# Designing a minibinder for an Rrf2 family regulator

The target is an Rrf2 family transcriptional regulator from candidate division Zixibacteria, possibly just one domain of it: MQFTRKGDYALRAMVYLADSQNSSTHTIDEISRNSKVPRHFLAKILKDLTRANLLIAVKGARGGYRLSRQASEISLLEVIEATIGQIALNLCNEGVDRCPDSETCGLYPVWDQASTAVKNIFGQTKLSSLKSK

The starting minibinder has 92 residues: SDSERSSRLDIRIIASALESLADEIEFEGYSERAAAEELDLFLSFIEPDVRRDPDASELLRELLRRLRRMIRRGEVNPRTLRAVAREFRRRL

Backbone model:
Amino acid sequence: MQFTRKGDYALRAMVYLADSQNSSTHTIDEISRNSKVPRHFLAKILKDLTRANLLIAVKGARGGYRLSRQASEISLLEVIEATIGQIALNLCNEGVDRCPDSETCGLYPVWDQASTAVKNIFGQTKLSSLKSK
Amino acid sequence: SDSERSSRLDIRIIASALESLADEIEFEGYSERAAAEELDLFLSFIEPDVRRDPDASELLRELLRRLRRMIRRGEVNPRTLRAVAREFRRRL
Repeated sequence: MQFTRKGDYALRAMVYLADSQNSSTHTIDEISRNSKVPRHFLAKILKDLTRANLLIAVKGARGGYRLSRQASEISLLEVIEATIGQIALNLCNEGVDRCPDSETCGLYPVWDQASTAVKNIFGQTKLSSLKSK
Repeated sequence: SDSERSSRLDIRIIASALESLADEIEFEGYSERAAAEELDLFLSFIEPDVRRDPDASELLRELLRRLRRMIRRGEVNPRTLRAVAREFRRRL
């Protein structure tokens, strides 16, 4: 797995929402302009984030999106996995039974450690720590 | 169902993207090649979710197949993009 444009766009949108520092909703056009994510990509990303309960979509004339929790309570890992799925650096880390050759067992622990290290970095980083200063 | 509702929303999202790409080509100087590359990237945001959901609507699967065929055949232009958007909105 490699970090995709989708994950990058999702993080940009969420950092903007965290940085806006209020409980009001933001329209997709506001998020698009301020995060510099093209609107149609953002539409899919916001749907994924809402489905993962990281955003709340609000209907009506004052409709838009807001964070479902405080920015200090949302990790980068949650955002990434909501949009691009579980982080795995190779096929073996997608499941132990996905490894095609058990005689190479010396490699699986190295890939597993690397994948875990990446997950820990993103899991320890909260959206609030990335706010504009 | 949740899958049927999610598929209908995805169809609307895709249709809006097609309309936006058509406008970018026609009014903002976007090349048809650049629009096709952007469409290809955009579909990659959606296709994995559809592959993982056996209950995703057949209409959504048909739309994705149609757009992939358009990309392969070099048929991405304002007229084709708008025609597909119009057709699939009507069929919702």

The site is mostly helical. It combines the target's positively charged R5, K6, K44 and K47 with the rings of Y9, H40 and F41, and the binder meets it with its first two helices.

All structures and outcomes here are computed, so every statement about binding is a prediction rather than a measurement. Each design mutates the best one so far, called the parent, and is compared with it.

## 1. What do A17K and F42T do together?

The binder's A17, in helix 1, rests against target H40. Its F42, in helix 2, contacts target H40 and F41.

Prediction: The design comes out far behind, and the model cannot place it reliably. Lysine may crowd H40, or threonine may be too small to replace the ring. The pair does not tell us which.

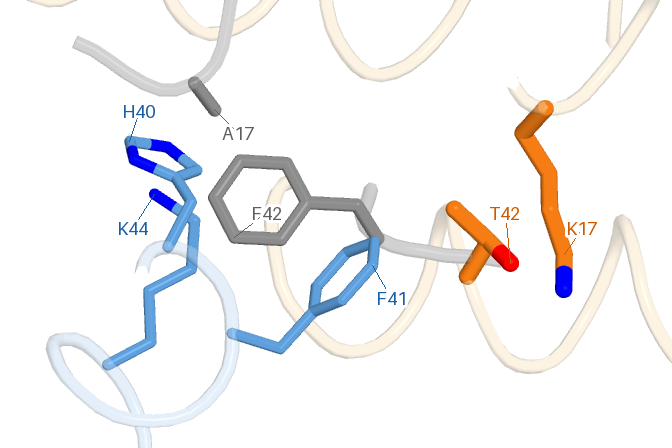
A17K and F42T near target H40, F41 and K44, with old side chains gray, new ones orange and target residues blue. Only one of the repeated predictions is pictured each time, with dashes for its possible hydrogen bonds; only those that persist from model to model count as bonds in the text.

## 2. What does F45A do?

Binder F45, in helix 2, nestles among target R5, K6, Y9, F41 and I45, and makes a backbone hydrogen bond to K6.

Prediction: Binding is much less likely, by the model, and no dependable pose emerges. Alanine probably leaves bare a broad greasy patch that the ring covers.

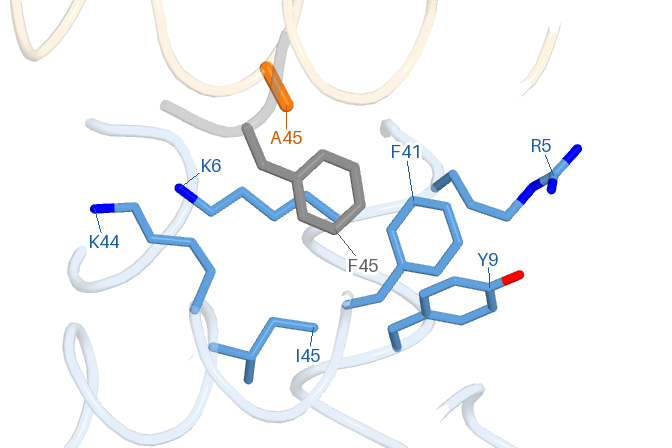
F45A, laid onto the parent's pose, among target R5, K6, Y9, F41 and I45.

## 3. How do A17R and L21F fare?

Both positions are in helix 1, facing target H40. A17 sits against it, while L21 only grazes it.

Prediction: Predicted affinity falls sharply, and the binder's placement becomes uncertain. Both side chains grow, so crowding near H40 is plausible, though neither mutation can be singled out.

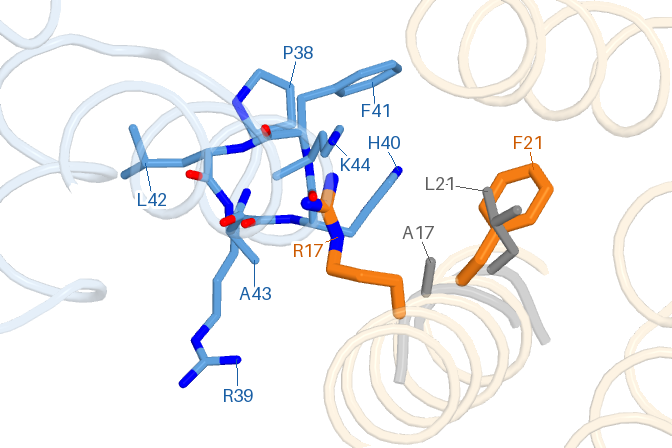
A17R and L21F, laid onto the parent's pose, near target R39, H40 and F41.

## 4. What happens with F42Y and D49G?

Binder F42 lies against target H40 and F41. Farther along helix 2, D49 forms a salt bridge with target K44 but also sits near the like-charged target D48.

Prediction: This design trails the parent by a wide margin, with no trustworthy model of the complex. Tyrosine's hydroxyl may fit poorly, while glycine gives up the salt bridge and may loosen the helix. Either could be responsible.

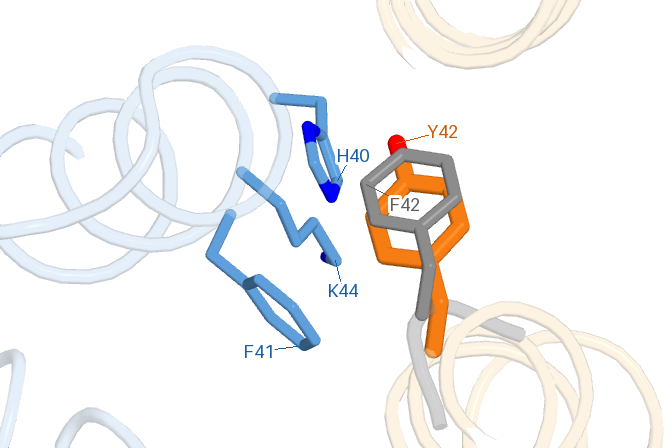
F42Y beside target H40, F41 and K44.

## 5. What about L9M with D10E?

These helix 1 neighbors both touch target K47, and D10 forms a salt bridge with it.

Prediction: The pair comes out far behind, without a settled pose. Both swaps are chemically mild, and the contacts offer no clear explanation. The longer glutamate might upset the salt bridge's geometry.

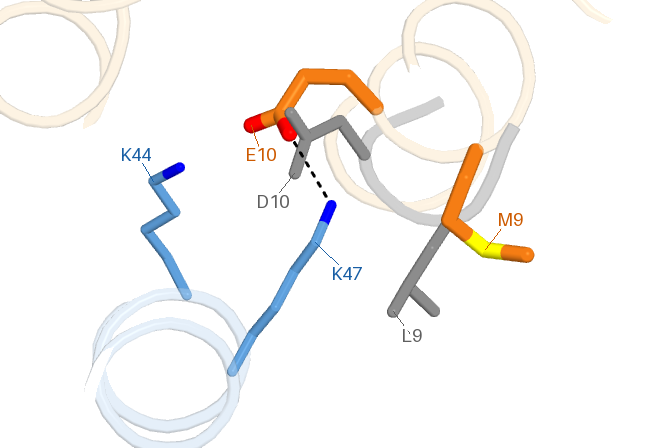
L9M and D10E near target K44 and K47.

## 6. What does L41V change?

Binder L41, in helix 2, leans on target R5 and F41.

Prediction: Predicted affinity is about level, and the parent stays. Valine keeps the same partners, suggesting that a smaller nonpolar side chain is enough here.

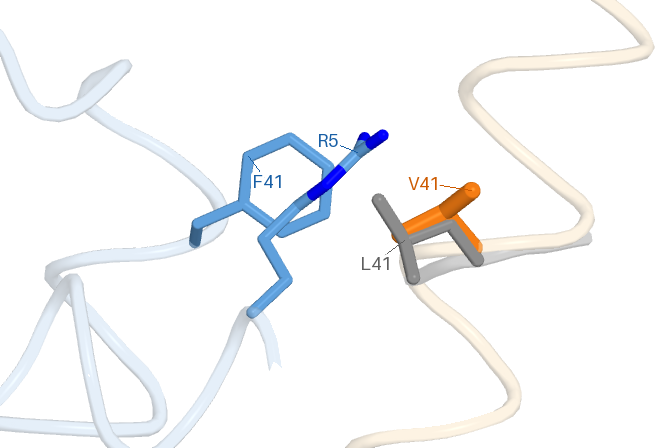
L41V beside target R5 and F41.

## 7. What does the charge swap R12E do?

Binder R12 is in helix 1 and has no consistent contact with the target.

Prediction: The design comes out ahead and becomes the parent. E12 has no consistent partner either, so direct contacts do not explain the gain. A more negative binder may simply suit a site rich in lysine and arginine.

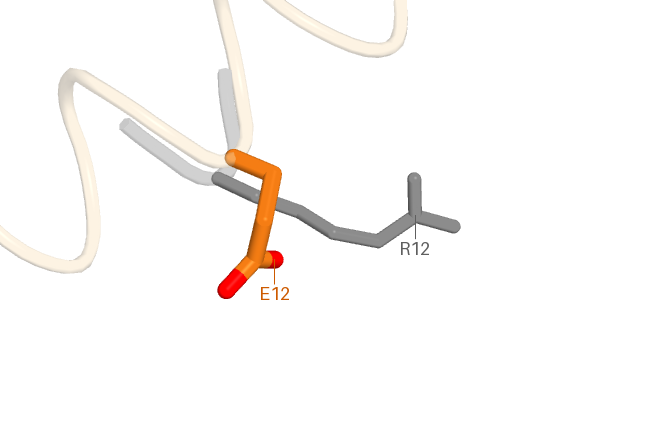
R12E, with no target residue near enough to draw.

## 8. How does L9E fare?

Binder L9 makes a nonpolar contact with target K47.

Prediction: Predicted affinity rises, and L9E joins R12E in the parent. E9 still lies along K47 and adds a salt bridge to it, although binder D10 no longer fits as closely against that lysine. Glutamate probably suits the spot because it can meet both the lysine's carbon chain and its charged tip.

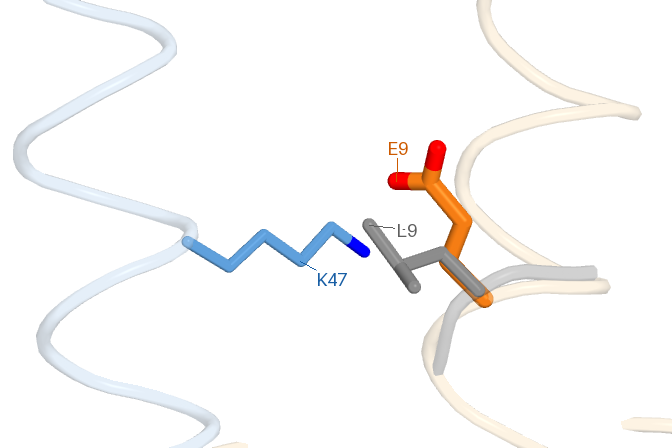
L9E beside target K47.

## 9. What happens with E38Y and L41F?

In helix 2, binder E38 hydrogen bonds to target H40 and touches both H40 and F41. Binder L41 contacts target R5 and F41.

Prediction: The design is less likely to bind, by the model. The new phenylalanine keeps leucine's partners, but Y38 retains only target F41. Binder S20 picks up a hydrogen bond to H40, while E9 loses its salt bridge to K47. The added rings may shift the binder, though their effects cannot be separated.

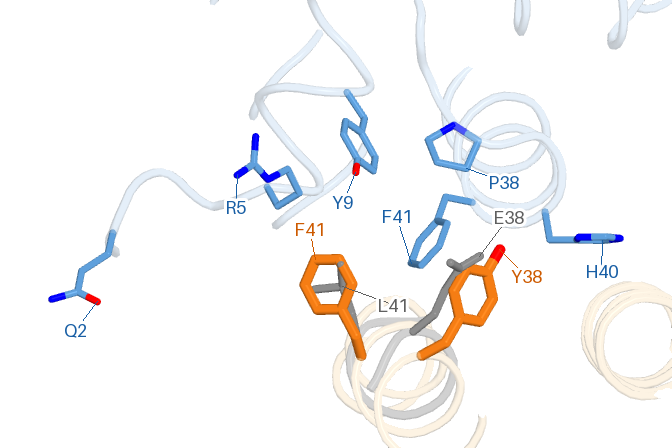
E38Y and L41F near target R5, Y9, H40 and F41.

## 10. What does E38D do?

This mutation keeps the charge but shortens the side chain that reaches target H40 and F41.

Prediction: It falls behind the parent. D38 keeps the hydrogen bond and the F41 contact, but sits less snugly against H40, which binder L21 and E24 now engage. Binder F45 loses touch with target R5, and D49 loses a salt bridge to target K6. The shorter reach may nudge the binder into a poorer position.

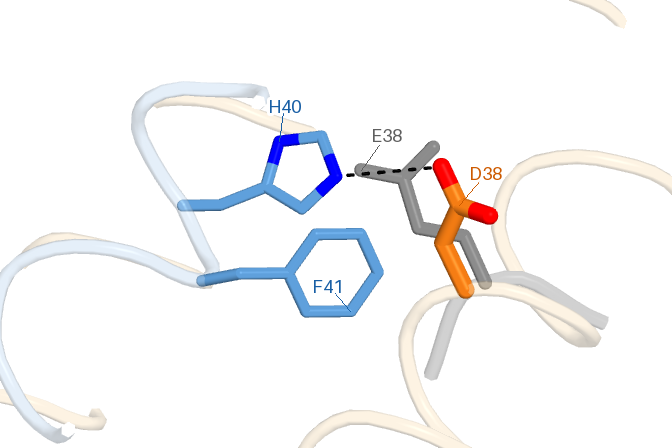
E38D beside target H40 and F41.

## 11. What is the effect of F42Q?

Binder F42 sets its ring against the rings of target H40 and F41.

Prediction: Predicted affinity drops steeply, and the model finds no convincing pose. This single mutation shows that position 42 matters in its own right. Polar, flexible glutamine is probably a poor substitute for a flat hydrophobic surface.

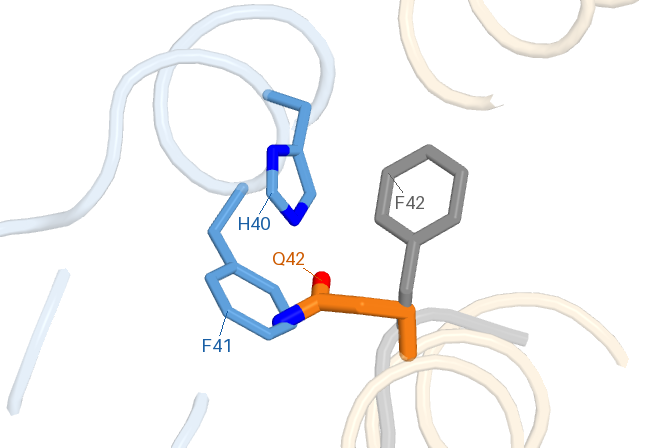
F42Q, laid onto the parent's pose, beside target H40 and F41.

## 12. What does I13A change?

Binder I13, in helix 1, fits against target A43, K44 and K47.

Prediction: The model rates binding as far less likely and cannot settle on a placement. Isoleucine probably fills the space between the target's alanine and the carbon chains of its lysines, where a methyl group would leave a gap.

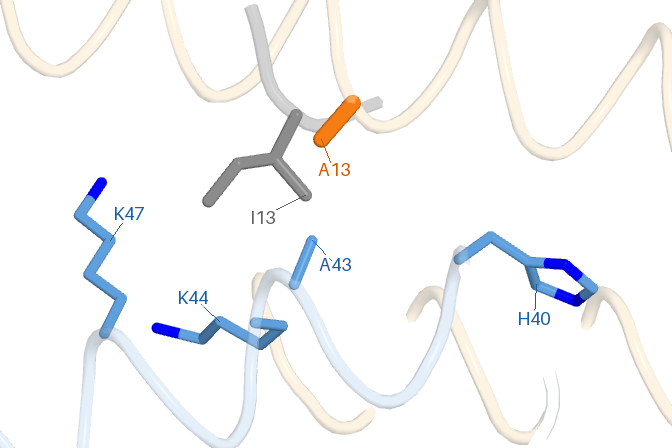
I13A near target H40, A43, K44 and K47.

## 13. How do A17G and L41P fare?

Binder A17 touches target H40, and binder L41 touches target R5 and F41.

Prediction: The design lands far behind. P41 keeps leucine's partners, while G17 only brushes H40. Proline lacks the backbone NH that a helix relies on, so strain in helix 2 is a reasonable suspect, but this pair does not isolate it.

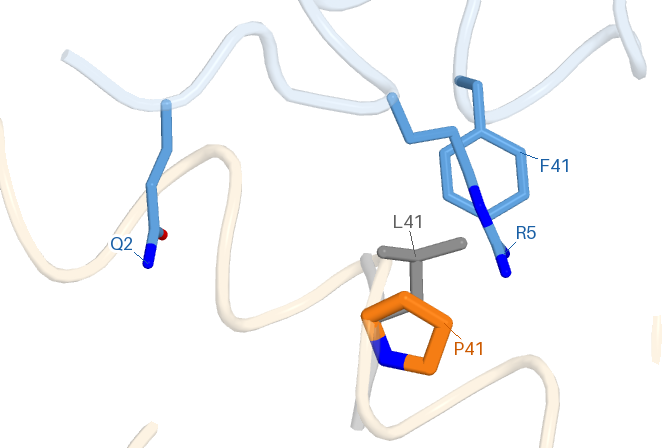
L41P near target Q2, R5 and F41.

## 14. What about F42I with F45D?

Both binder rings contact target F41. F42 also meets target H40, while F45 reaches toward K6, Y9 and I45.

Prediction: Predicted affinity falls a long way, and no reliable complex emerges. Aspartate would put a charge on a greasy patch, and isoleucine lacks a flat face. The result fits the earlier losses at both positions without revealing each mutation's share.

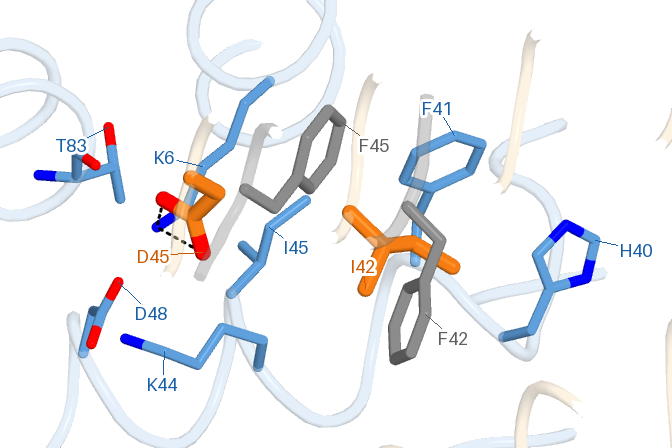
F42I and F45D near target K6, H40, F41, K44 and I45.

## 15. What do A17G and I46F do together?

Binder A17 rests on target H40, and I46, in helix 2, contacts target K44.

Prediction: This pair comes out ahead, and both mutations enter the parent. F46 keeps the K44 contact and G17 only skims H40. Binder E38 loosens against H40 but keeps its hydrogen bond.

The ring may cover the lysine's carbon chain better, or glycine may give H40 room, so neither gets sole credit. Since A17G is tolerated here, proline looks the likelier cause of the loss in design 13.

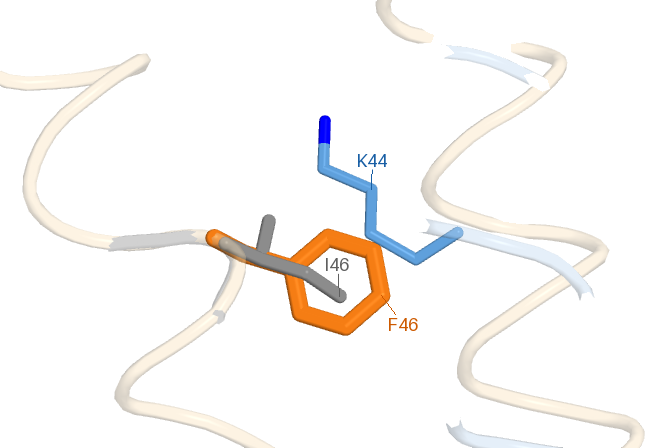
I46F beside target K44.

## 16. What does E38D do in this parent?

Binder E38 now hydrogen bonds to target H40 and touches target F41.

Prediction: The design is less likely to bind, by the model, as in design 10. D38 has the same contacts, so they do not explain the decline. Glutamate's extra length may allow better geometry.

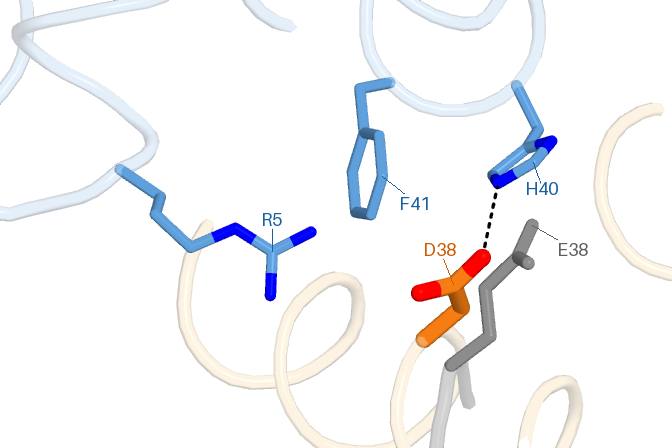
E38D near target R5, H40 and F41.

## 17. What happens when Y30M accompanies E38D?

Binder Y30 is in a loop and has no lasting target contact. E38 again starts out engaging target H40 and F41.

Prediction: The design roughly ties with the parent, which is kept. D38 holds both partners, and M30 gains none. Because E38D alone comes out behind, Y30M seems to offset it, for reasons the contacts do not show.

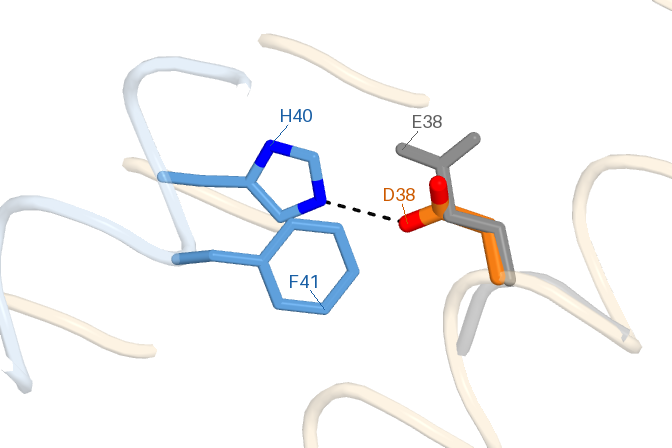
E38D beside target H40 and F41.

## 18. What does L41Y do?

Binder L41 sits against target R5 and F41.

Prediction: Predicted affinity falls. Y41 keeps those partners and adds a hydrogen bond to the backbone of target K6. Binder E38 and D49 gain salt bridges to target R5 and R51, respectively.

However, the hydrogen bonds from binder E38 to target H40 and from F45 to K6 disappear, as does I13's contact with K47. The large ring probably shifts the binder, trading established contacts for less useful ones.

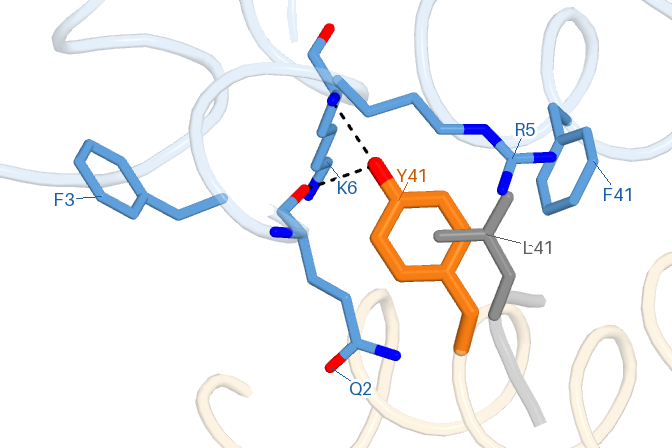
L41Y near target Q2, F3, R5, K6 and F41.

## The final design

The best is design 15, carrying L9E, R12E, A17G and I46F: SDSERSSREDIEIIASGLESLADEIEFEGYSERAAAEELDLFLSFFEPDVRRDPDASELLRELLRRLRRMIRRGEVNPRTLRAVAREFRRRL

It comes out far ahead of the start in the prediction, and its interface is modeled with confidence.

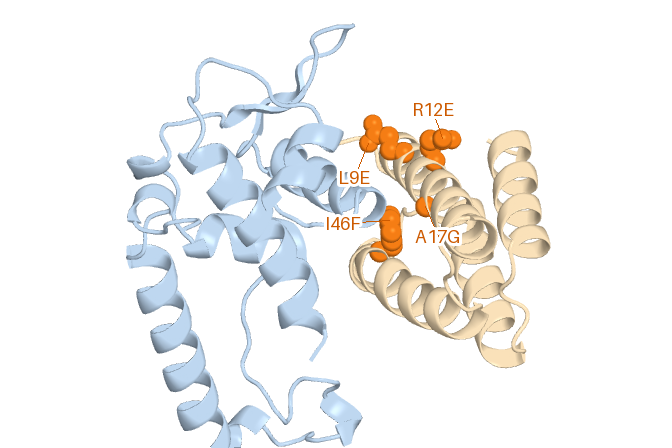
The final complex, with the target pale blue, the binder pale orange and the changed side chains as orange spheres.

## What this target wants from a binder

The predictions favor a hydrophobic center: binder F45 against target K6, Y9, F41, K44 and I45, F42 against H40 and F41, and I13 against A43, K44 and K47. Shrinking I13 or F45, or replacing F42 with glutamine, is predicted to be very costly.

Around that center, they favor acidic side chains. Binder E9 pairs with target K47, D10 with K44 and K47, and D49 with K44, while S6 hydrogen bonds to K47. Glutamate is preferred to aspartate at position 38, facing target H40, and to arginine at position 12, despite having no steady partner there.

Binder position 41 does best with a modest nonpolar residue, leucine or valine, so avoid large rings and probably proline. Glycine at 17 and phenylalanine at 46 are favored as a pair. Long, positively charged residues at 17 look risky, though they appear only alongside other mutations.